The target was a bacterial DUF427 domain-containing protein.

Target sequence: MKAIWNNKVIAQSNNTVLVQGNEYFPPDSILKEYFSMTELHTTCPLKGVASYYNINVDGDENLEGAWFYPNPKPGYENISNYVAFWNGIKIEHD

Starting nanobody binder: QVQLQESGGGLVQAGGSLRLSCAASGSISSFNGMGWYRQAPGKQREFVAISGRRANYYAGSVKGRFTISRDNAKNTVYLQMNSLEPEDTAVYYCNVEDPQGNYWGQGTQVTVSA

Predicted structure:
Amino acid sequence: MKAIWNNKVIAQSNNTVLVQGNEYFPPDSILKEYFSMTELHTTCPLKGVASYYNINVDGDENLEGAWFYPNPKPGYENISNYVAFWNGIKIEHD
Amino acid sequence: QVQLQESGGGLVQAGGSLRLSCAASGSISSFNGMGWYRQAPGKQREFVAISGRRANYYAGSVKGRFTISRDNAKNTVYLQMNSLEPEDTAVYYCNVEDPQGNYWGQGTQVTVSA
Repeated sequence: MKAIWNNKVIAQSNNTVLVQGNEYFPPDSILKEYFSMTELHTTCPLKGVASYYNINVDGDENLEGAWFYPNPKPGYENISNYVAFWNGIKIEHD
Repeated sequence: QVQLQESGGGLVQAGGSLRLSCAASGSISSFNGMGWYRQAPGKQREFVAISGRRANYYAGSVKGRFTISRDNAKNTVYLQMNSLEPEDTAVYYCNVEDPQGNYWGQGTQVTVSA
């Protein structure tokens, strides 16, 4: 499975986890040079507090384009620090 | 838990315009993206446009021809499709992207005749 922005693979793994319609990529599968932290946090009643990355590929930004749960609530430990994508970031299935 | 009601699809001649609407109801957070994907026969579903918190994003193939807009009071997203081409023929799916879940409509057919 691949995540793609501006024609570049920004994450790739065979070990993604599908949770509530979103593919969650292992934290070691992202190409960190394309990611930067934001100050945005949101609260999911089921999963806990999400943190967000900005994505930048060759100057093409996708603001708050990815999220992860560093401390997920019970029942969601399997996606701790796993990264999901939105805002038109392409998820390519194998 | 989330219901999406699409409308506005149909048959149009090349060069014409259509406006799609999608109203969301049910349990979604105030922090979500609303947008559109499409699927032509024999092809994978592809991104069209999304109205996110910070910005709107478009697929390259529709940039400049399609415009996404949003009415947060109605939880409704619109897709204005101008200068339609036969290659735009597809089932258009409403999508709500929410960190709590990812939700899809049933789709509305858009057919562009030469």

All structures and changes in binding described here came from computation rather than measurement.

## Trial 1: Position 32

In the binder's CDR1, Asn32, which grazed target Trp86, was changed to Ser. Relative to the starting design, which served as the first template, the variant was predicted to bind about the same and was not kept. Ser32 made no lasting contact, and gains and losses elsewhere may have cancelled out.

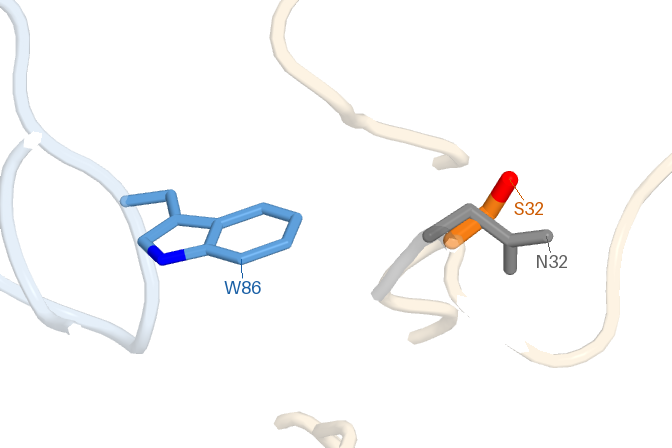
Asn32 to Ser beside target Trp86, with the old side chain gray, the new one orange and the target blue. Each close-up shows one of several predicted models, with close polar atoms joined by dashes; the text counts only contacts that most of the models share.

## Trial 2: Positions 50 and 98

Ile50 to Pro in CDR2 was paired with Asp98 to Asn in CDR3. Ile50 had rested against target Asn87, while Asp98 had brushed target Asn22 and Trp86. With both changes, predicted recognition deteriorated sharply. No reliable pose emerged. Proline may have distorted the backbone, but neither change was tested alone.

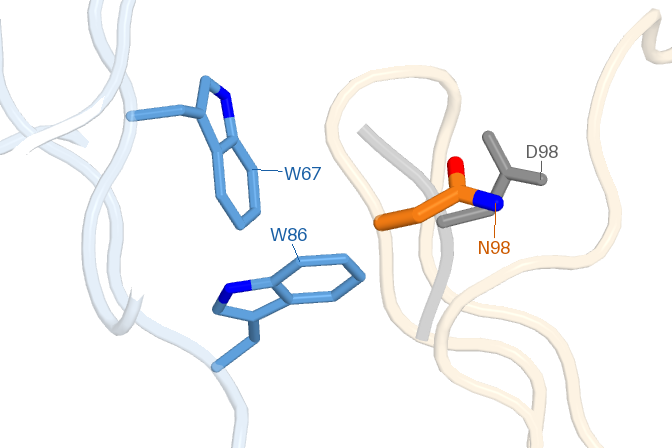
Asp98 to Asn, with target Trp67 and Trp86.

## Trial 3: Position 98

Asp98, in light contact with target Asn22 and Trp86, was changed to Ser. The complex was predicted to form more readily, and this variant became the template. Ser98 kept those light contacts and brushed target Trp67, while binder Asn102 gained a hydrogen bond to target Asn22. A small neutral group probably suited these aromatic surroundings better than a carboxylate.

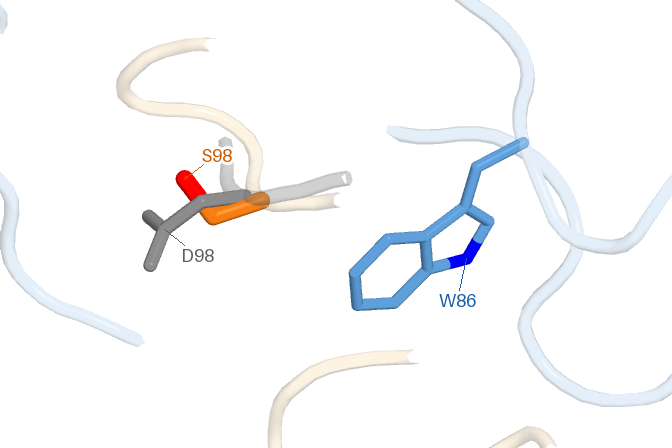
Asp98 to Ser, with target Trp86.

## Trial 4: Positions 53 and 97

Arg53 to Ile in CDR2 accompanied Glu97 to Pro in CDR3. Arg53 had touched target Leu40 and formed a salt bridge with target Glu64; Glu97 had lain against target Trp86 and hydrogen-bonded to the target's Asn87 backbone. Relative to the template, the variant was predicted to bind worse. Both new residues met Trp86, but these nonpolar contacts apparently could not replace the lost salt bridge and hydrogen bond.

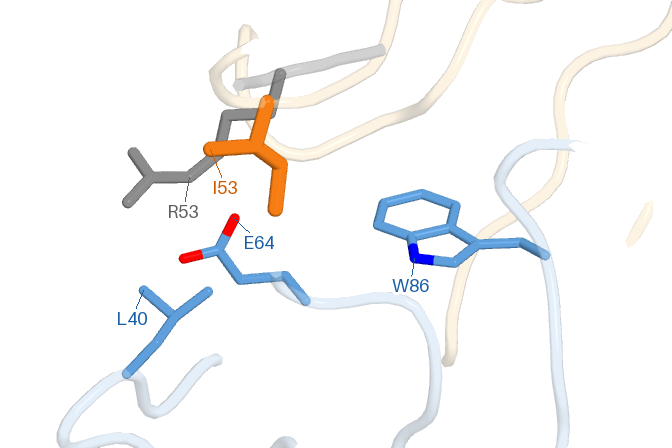
Arg53 to Ile, with target Leu40, Glu64 and Trp86.

## Trial 5: Positions 32 and 100

Asn32 to Ala was combined with Gln100 to Asp in CDR3. Asn32 had no stable partner in the template, and Gln100 lay against target Cys44. Recognition was predicted to improve, and both changes entered the template. Ala32 grazed target Trp86, Asp100 stayed against Cys44, and the CDR3 backbone gained hydrogen bonds to target Gln20, Asn22 and Tyr69. The loop may have seated better, though neither change could be credited alone.

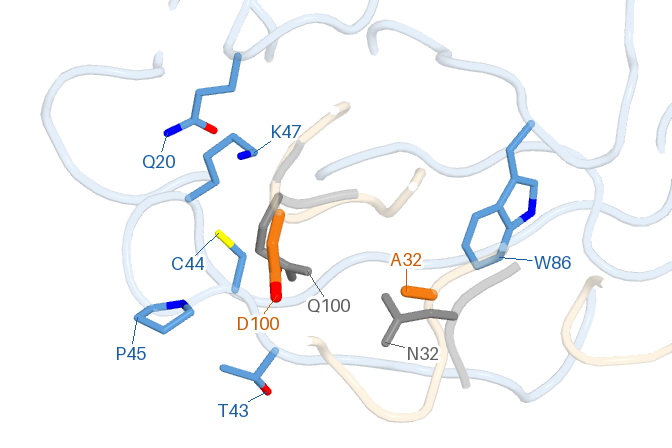
Gln100 to Asp and Asn32 to Ala, with target residues including Cys44, Lys47 and Trp86.

## Trial 6: Position 102

CDR3 Asn102, which hydrogen-bonded to target Asn22 and the backbones of target Gln20 and Gly21, was changed to Leu. The complex was expected to form less readily. Leu102 retained only the packing against Gly21, suggesting that this site called for a polar side chain.

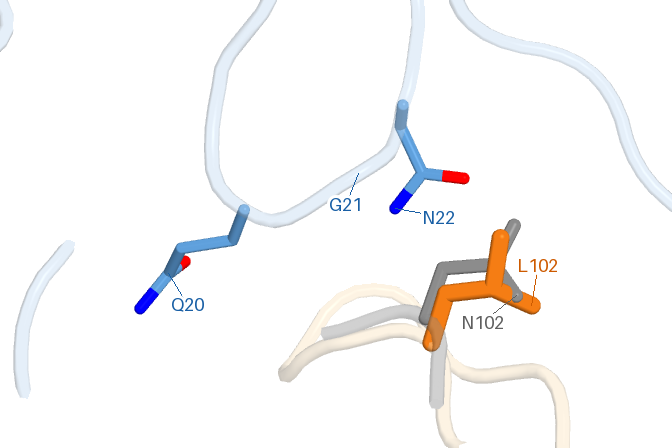
Asn102 to Leu, with target Gln20, Gly21 and Asn22.

## Trial 7: Position 99

Pro99 to Asn altered a CDR3 residue nestled against target Tyr52, Trp67 and Trp86, its backbone hydrogen-bonded to target Lys47 and Tyr69. Predicted binding was worse than the template's. Asn99 still met both tryptophans and hydrogen-bonded to Tyr52, but lost both backbone bonds. The rigid, nonpolar proline ring probably fitted the aromatic cluster while holding the loop in shape.

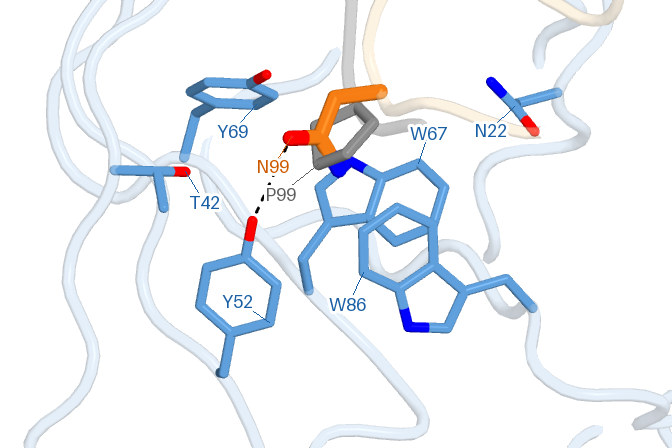
Pro99 to Asn, with target residues including Tyr52, Trp67, Tyr69 and Trp86.

## Trial 8: Position 33

CDR1 Gly33, which just reached target Trp86, was changed to Thr. Computed recognition deteriorated greatly. The binder could not be placed with confidence, so contacts offered no explanation. A branched side chain may have lacked room there.

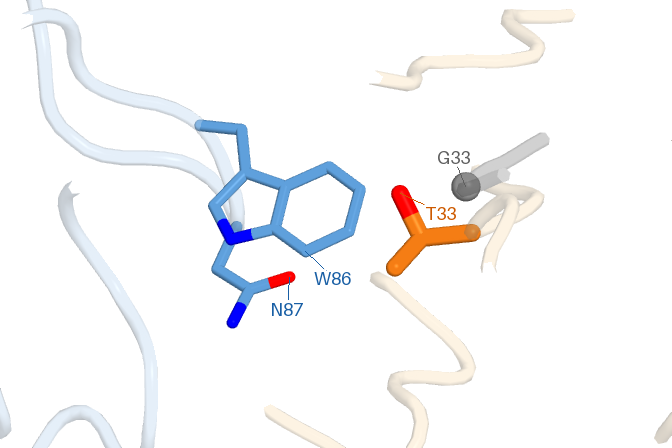
Gly33 to Thr, with target Trp86 and Asn87.

## Trial 9: Position 97

Glu97, lying against target Trp86 and hydrogen-bonded to the target's Asn87 backbone, was changed to Gln. The complex was predicted to form far more readily, and the variant became the template. Gln97 stayed against Trp86 but now hydrogen-bonded to target Asn22 and the target's Phe85 backbone. An amide can donate as well as accept hydrogen bonds and is easier to bury than a carboxylate, which plausibly explained the gain.

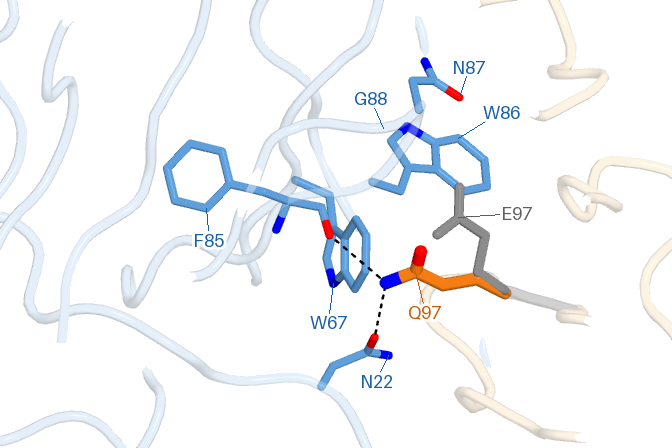
Glu97 to Gln, with target residues including Asn22, Phe85, Trp86 and Asn87.

## Trial 10: Position 54

CDR2 Arg54, which lay along target Leu63 and Glu64 and formed a salt bridge with the latter, was changed to Lys. The variant was predicted to bind about as well as the template, which was retained. Lys54 reproduced those contacts, as might be expected of another long, positive side chain.

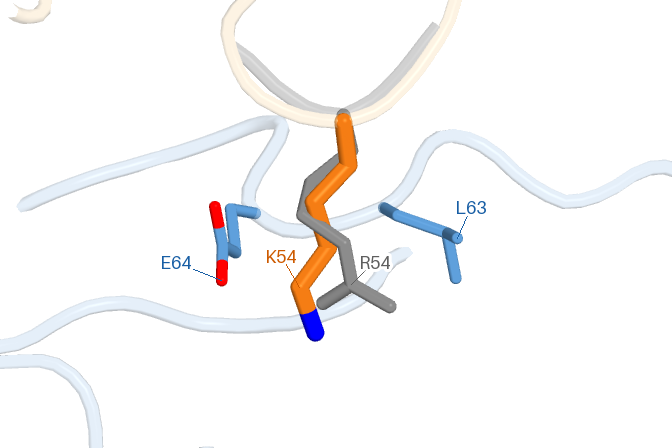
Arg54 to Lys, with target Leu63 and Glu64.

## Trial 11: Position 54

Arg54 to Ile put a hydrocarbon in place of the charge paired with target Glu64. Predicted recognition continued essentially unaltered, and Arg54 stayed. Ile54 touched target Leu63 and Glu64 without a salt bridge, suggesting that the bridge added little or that nonpolar packing made up for it.

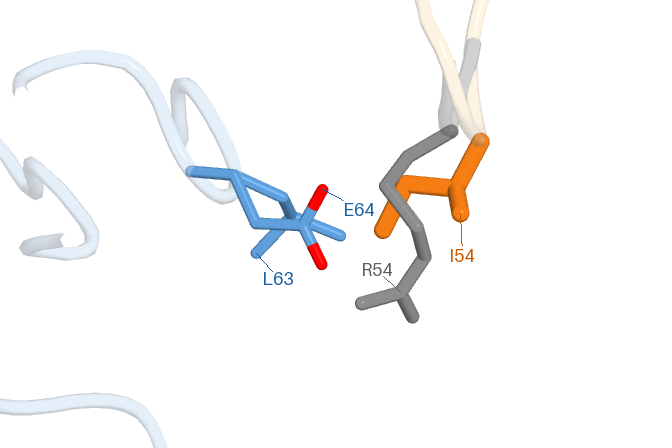
Arg54 to Ile, with target Leu63 and Glu64.

## Trial 12: Position 54

Arg54, still against target Leu63 and Glu64, was next changed to Gln. The complex was expected to form about as readily, leaving the template unchanged. Gln54 touched both residues and hydrogen-bonded to Glu64. Packing, common to all these side chains, seemed to matter more than charge.

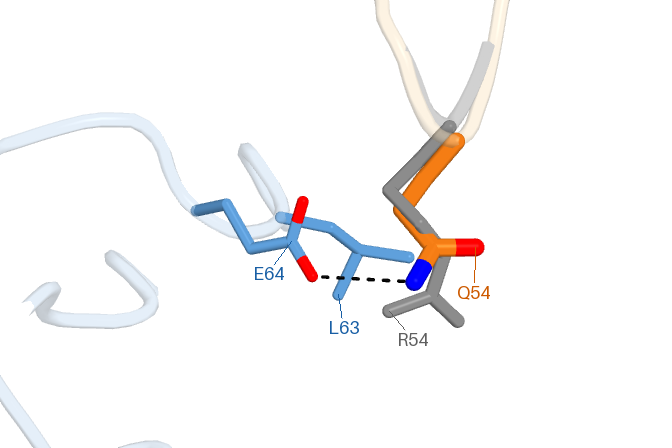
Arg54 to Gln, with target Leu63 and Glu64.

## Trial 13: Position 57

CDR2 Tyr57 was changed to Lys. It had rested on target Trp5, Asn62 and Asn87 and hydrogen-bonded to the target's Leu63 backbone. Relative to the template, modelled binding was worse. Lys57 reached both asparagines but lost the Trp5 contact and the hydrogen bond, probably for want of tyrosine's ring and hydroxyl.

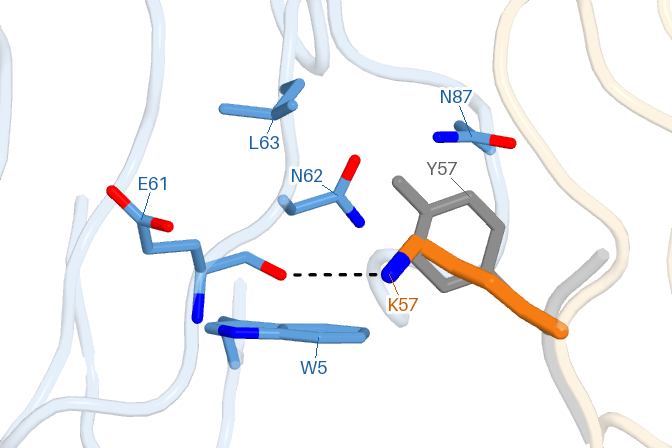
Tyr57 to Lys, with target residues including Trp5, Asn62, Leu63 and Asn87.

## Trial 14: Position 101

CDR3 Gly101, which skimmed target Gln20 and Asn22, was changed to Gln. Recognition was predicted to deteriorate severely. Gln101 found no stable partner, and binder Ser98 and Asn102 lost their backbone hydrogen bonds to the target. Glycine may have allowed a close approach or a turn that a larger residue could not.

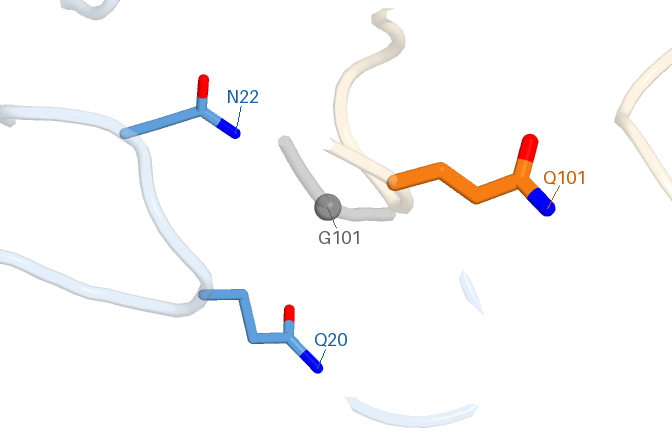
Gly101 to Gln, with target Gln20 and Asn22.

## Trial 15: Positions 53 and 100

Arg53 to Glu came with Asp100 to Thr. Arg53 had engaged target Leu40 and Glu64, and Asp100 had touched target Cys44. The complex was predicted to form far less readily. Thr100 kept its contact, whereas Glu53 held none. Repulsion between Glu53 and target Glu64 was a plausible cause, although the two changes were not separated.

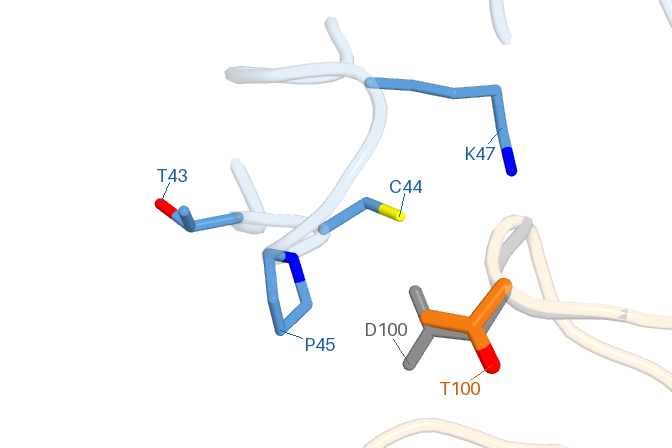
Asp100 to Thr, with target Thr43, Cys44, Pro45 and Lys47.

## Trial 16: Position 50

Ile50, resting against target Asn87, was changed to Leu. The variant was expected to bind worse than the template. Leu50 still met Asn87, but binder Tyr57 lost its contact with target Asn62 and its hydrogen bond to target Leu63. Moving the side chain's branch point may have displaced that tyrosine.

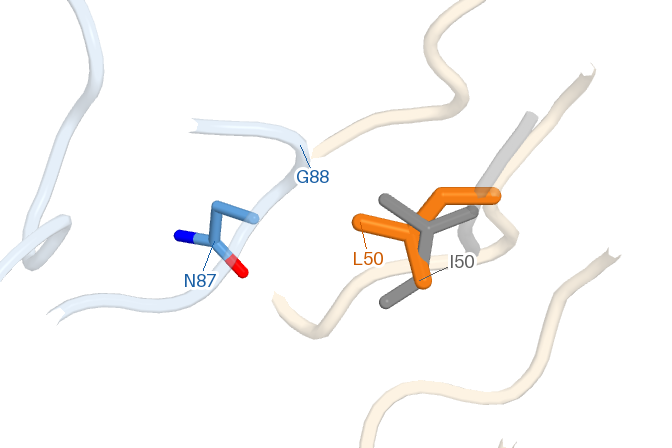
Ile50 to Leu, with target Asn87 and Gly88.

## Trial 17: Position 101

Gly101, lightly touching target Gln20 and Asn22, was changed to Asp. Predicted recognition deteriorated sharply. Asp101 still grazed both, and binder Asp100 gained a salt bridge to target Lys47, but binder Asn102 lost its backbone bond to Gln20. Gln101 had caused the same loss, pointing to size or backbone geometry more than charge.

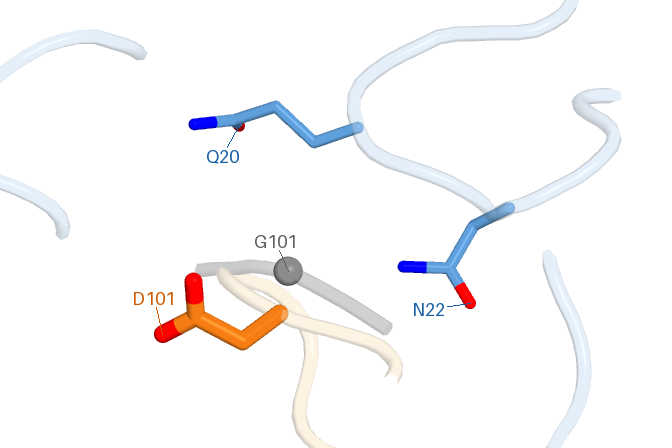
Gly101 to Asp, with target Gln20 and Asn22.

## Trial 18: Position 100

Asp100, which lay against target Cys44, was changed to Pro. The modelled complex formed far less readily. Pro100 kept that contact, touched target Lys47 and made a backbone hydrogen bond to target Asn22. However, binder Gln97 exchanged its bonds to target Asn22 and Phe85 for one to target Asn87. Proline probably reshaped the loop at the expense of more valuable interactions.

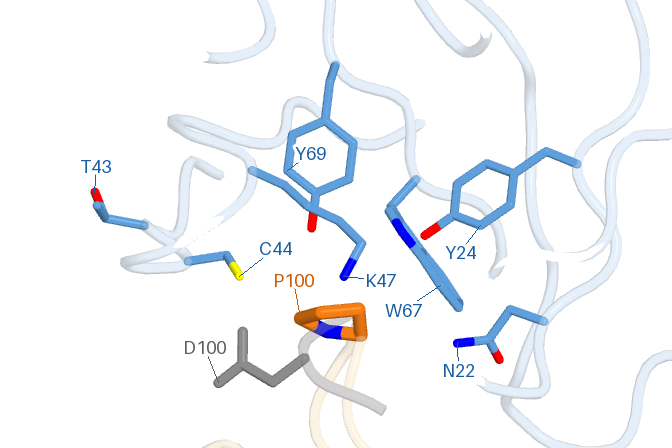
Asp100 to Pro, with target residues including Asn22, Cys44 and Lys47.

## What the predictions favored

The best design came from trial 9 and carried Asn32 to Ala, Glu97 to Gln, Asp98 to Ser and Gln100 to Asp. It was predicted to bind far better than the starting nanobody, through a confidently modelled interface.

Final sequence: QVQLQESGGGLVQAGGSLRLSCAASGSISSFAGMGWYRQAPGKQREFVAISGRRANYYAGSVKGRFTISRDNAKNTVYLQMNSLEPEDTAVYYCNVQSPDGNYWGQGTQVTVSA

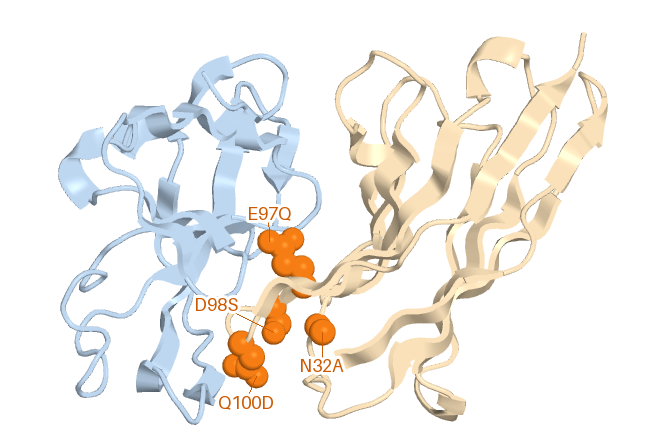
The final complex, with the target pale blue, the binder pale orange and the changed side chains as orange spheres.

The predictions favored a CDR3 that met the target's aromatic patch around Trp86 and hydrogen-bonded along target Gln20 to Asn22. In the binder, this meant neutral amides at 97 and 102, a small neutral residue at 98, proline at 99 and glycine at 101. Asp100 and Ala32 were supported only as a pair. Elsewhere, binder Phe31 touched target Thr42 and Trp86, and binder Phe47 touched target Gly88, but neither was varied.

In CDR2, the predictions favored isoleucine at 50, tyrosine at 57 and, on the evidence of paired changes only, arginine at 53 opposite target Glu64. Position 54 accepted positive, polar and nonpolar side chains alike. The changes to avoid were larger residues in place of Gly33 or Gly101, proline at 100, a negative charge at 97 and probably at 53, and nonpolar replacements that gave up CDR3's hydrogen bonds.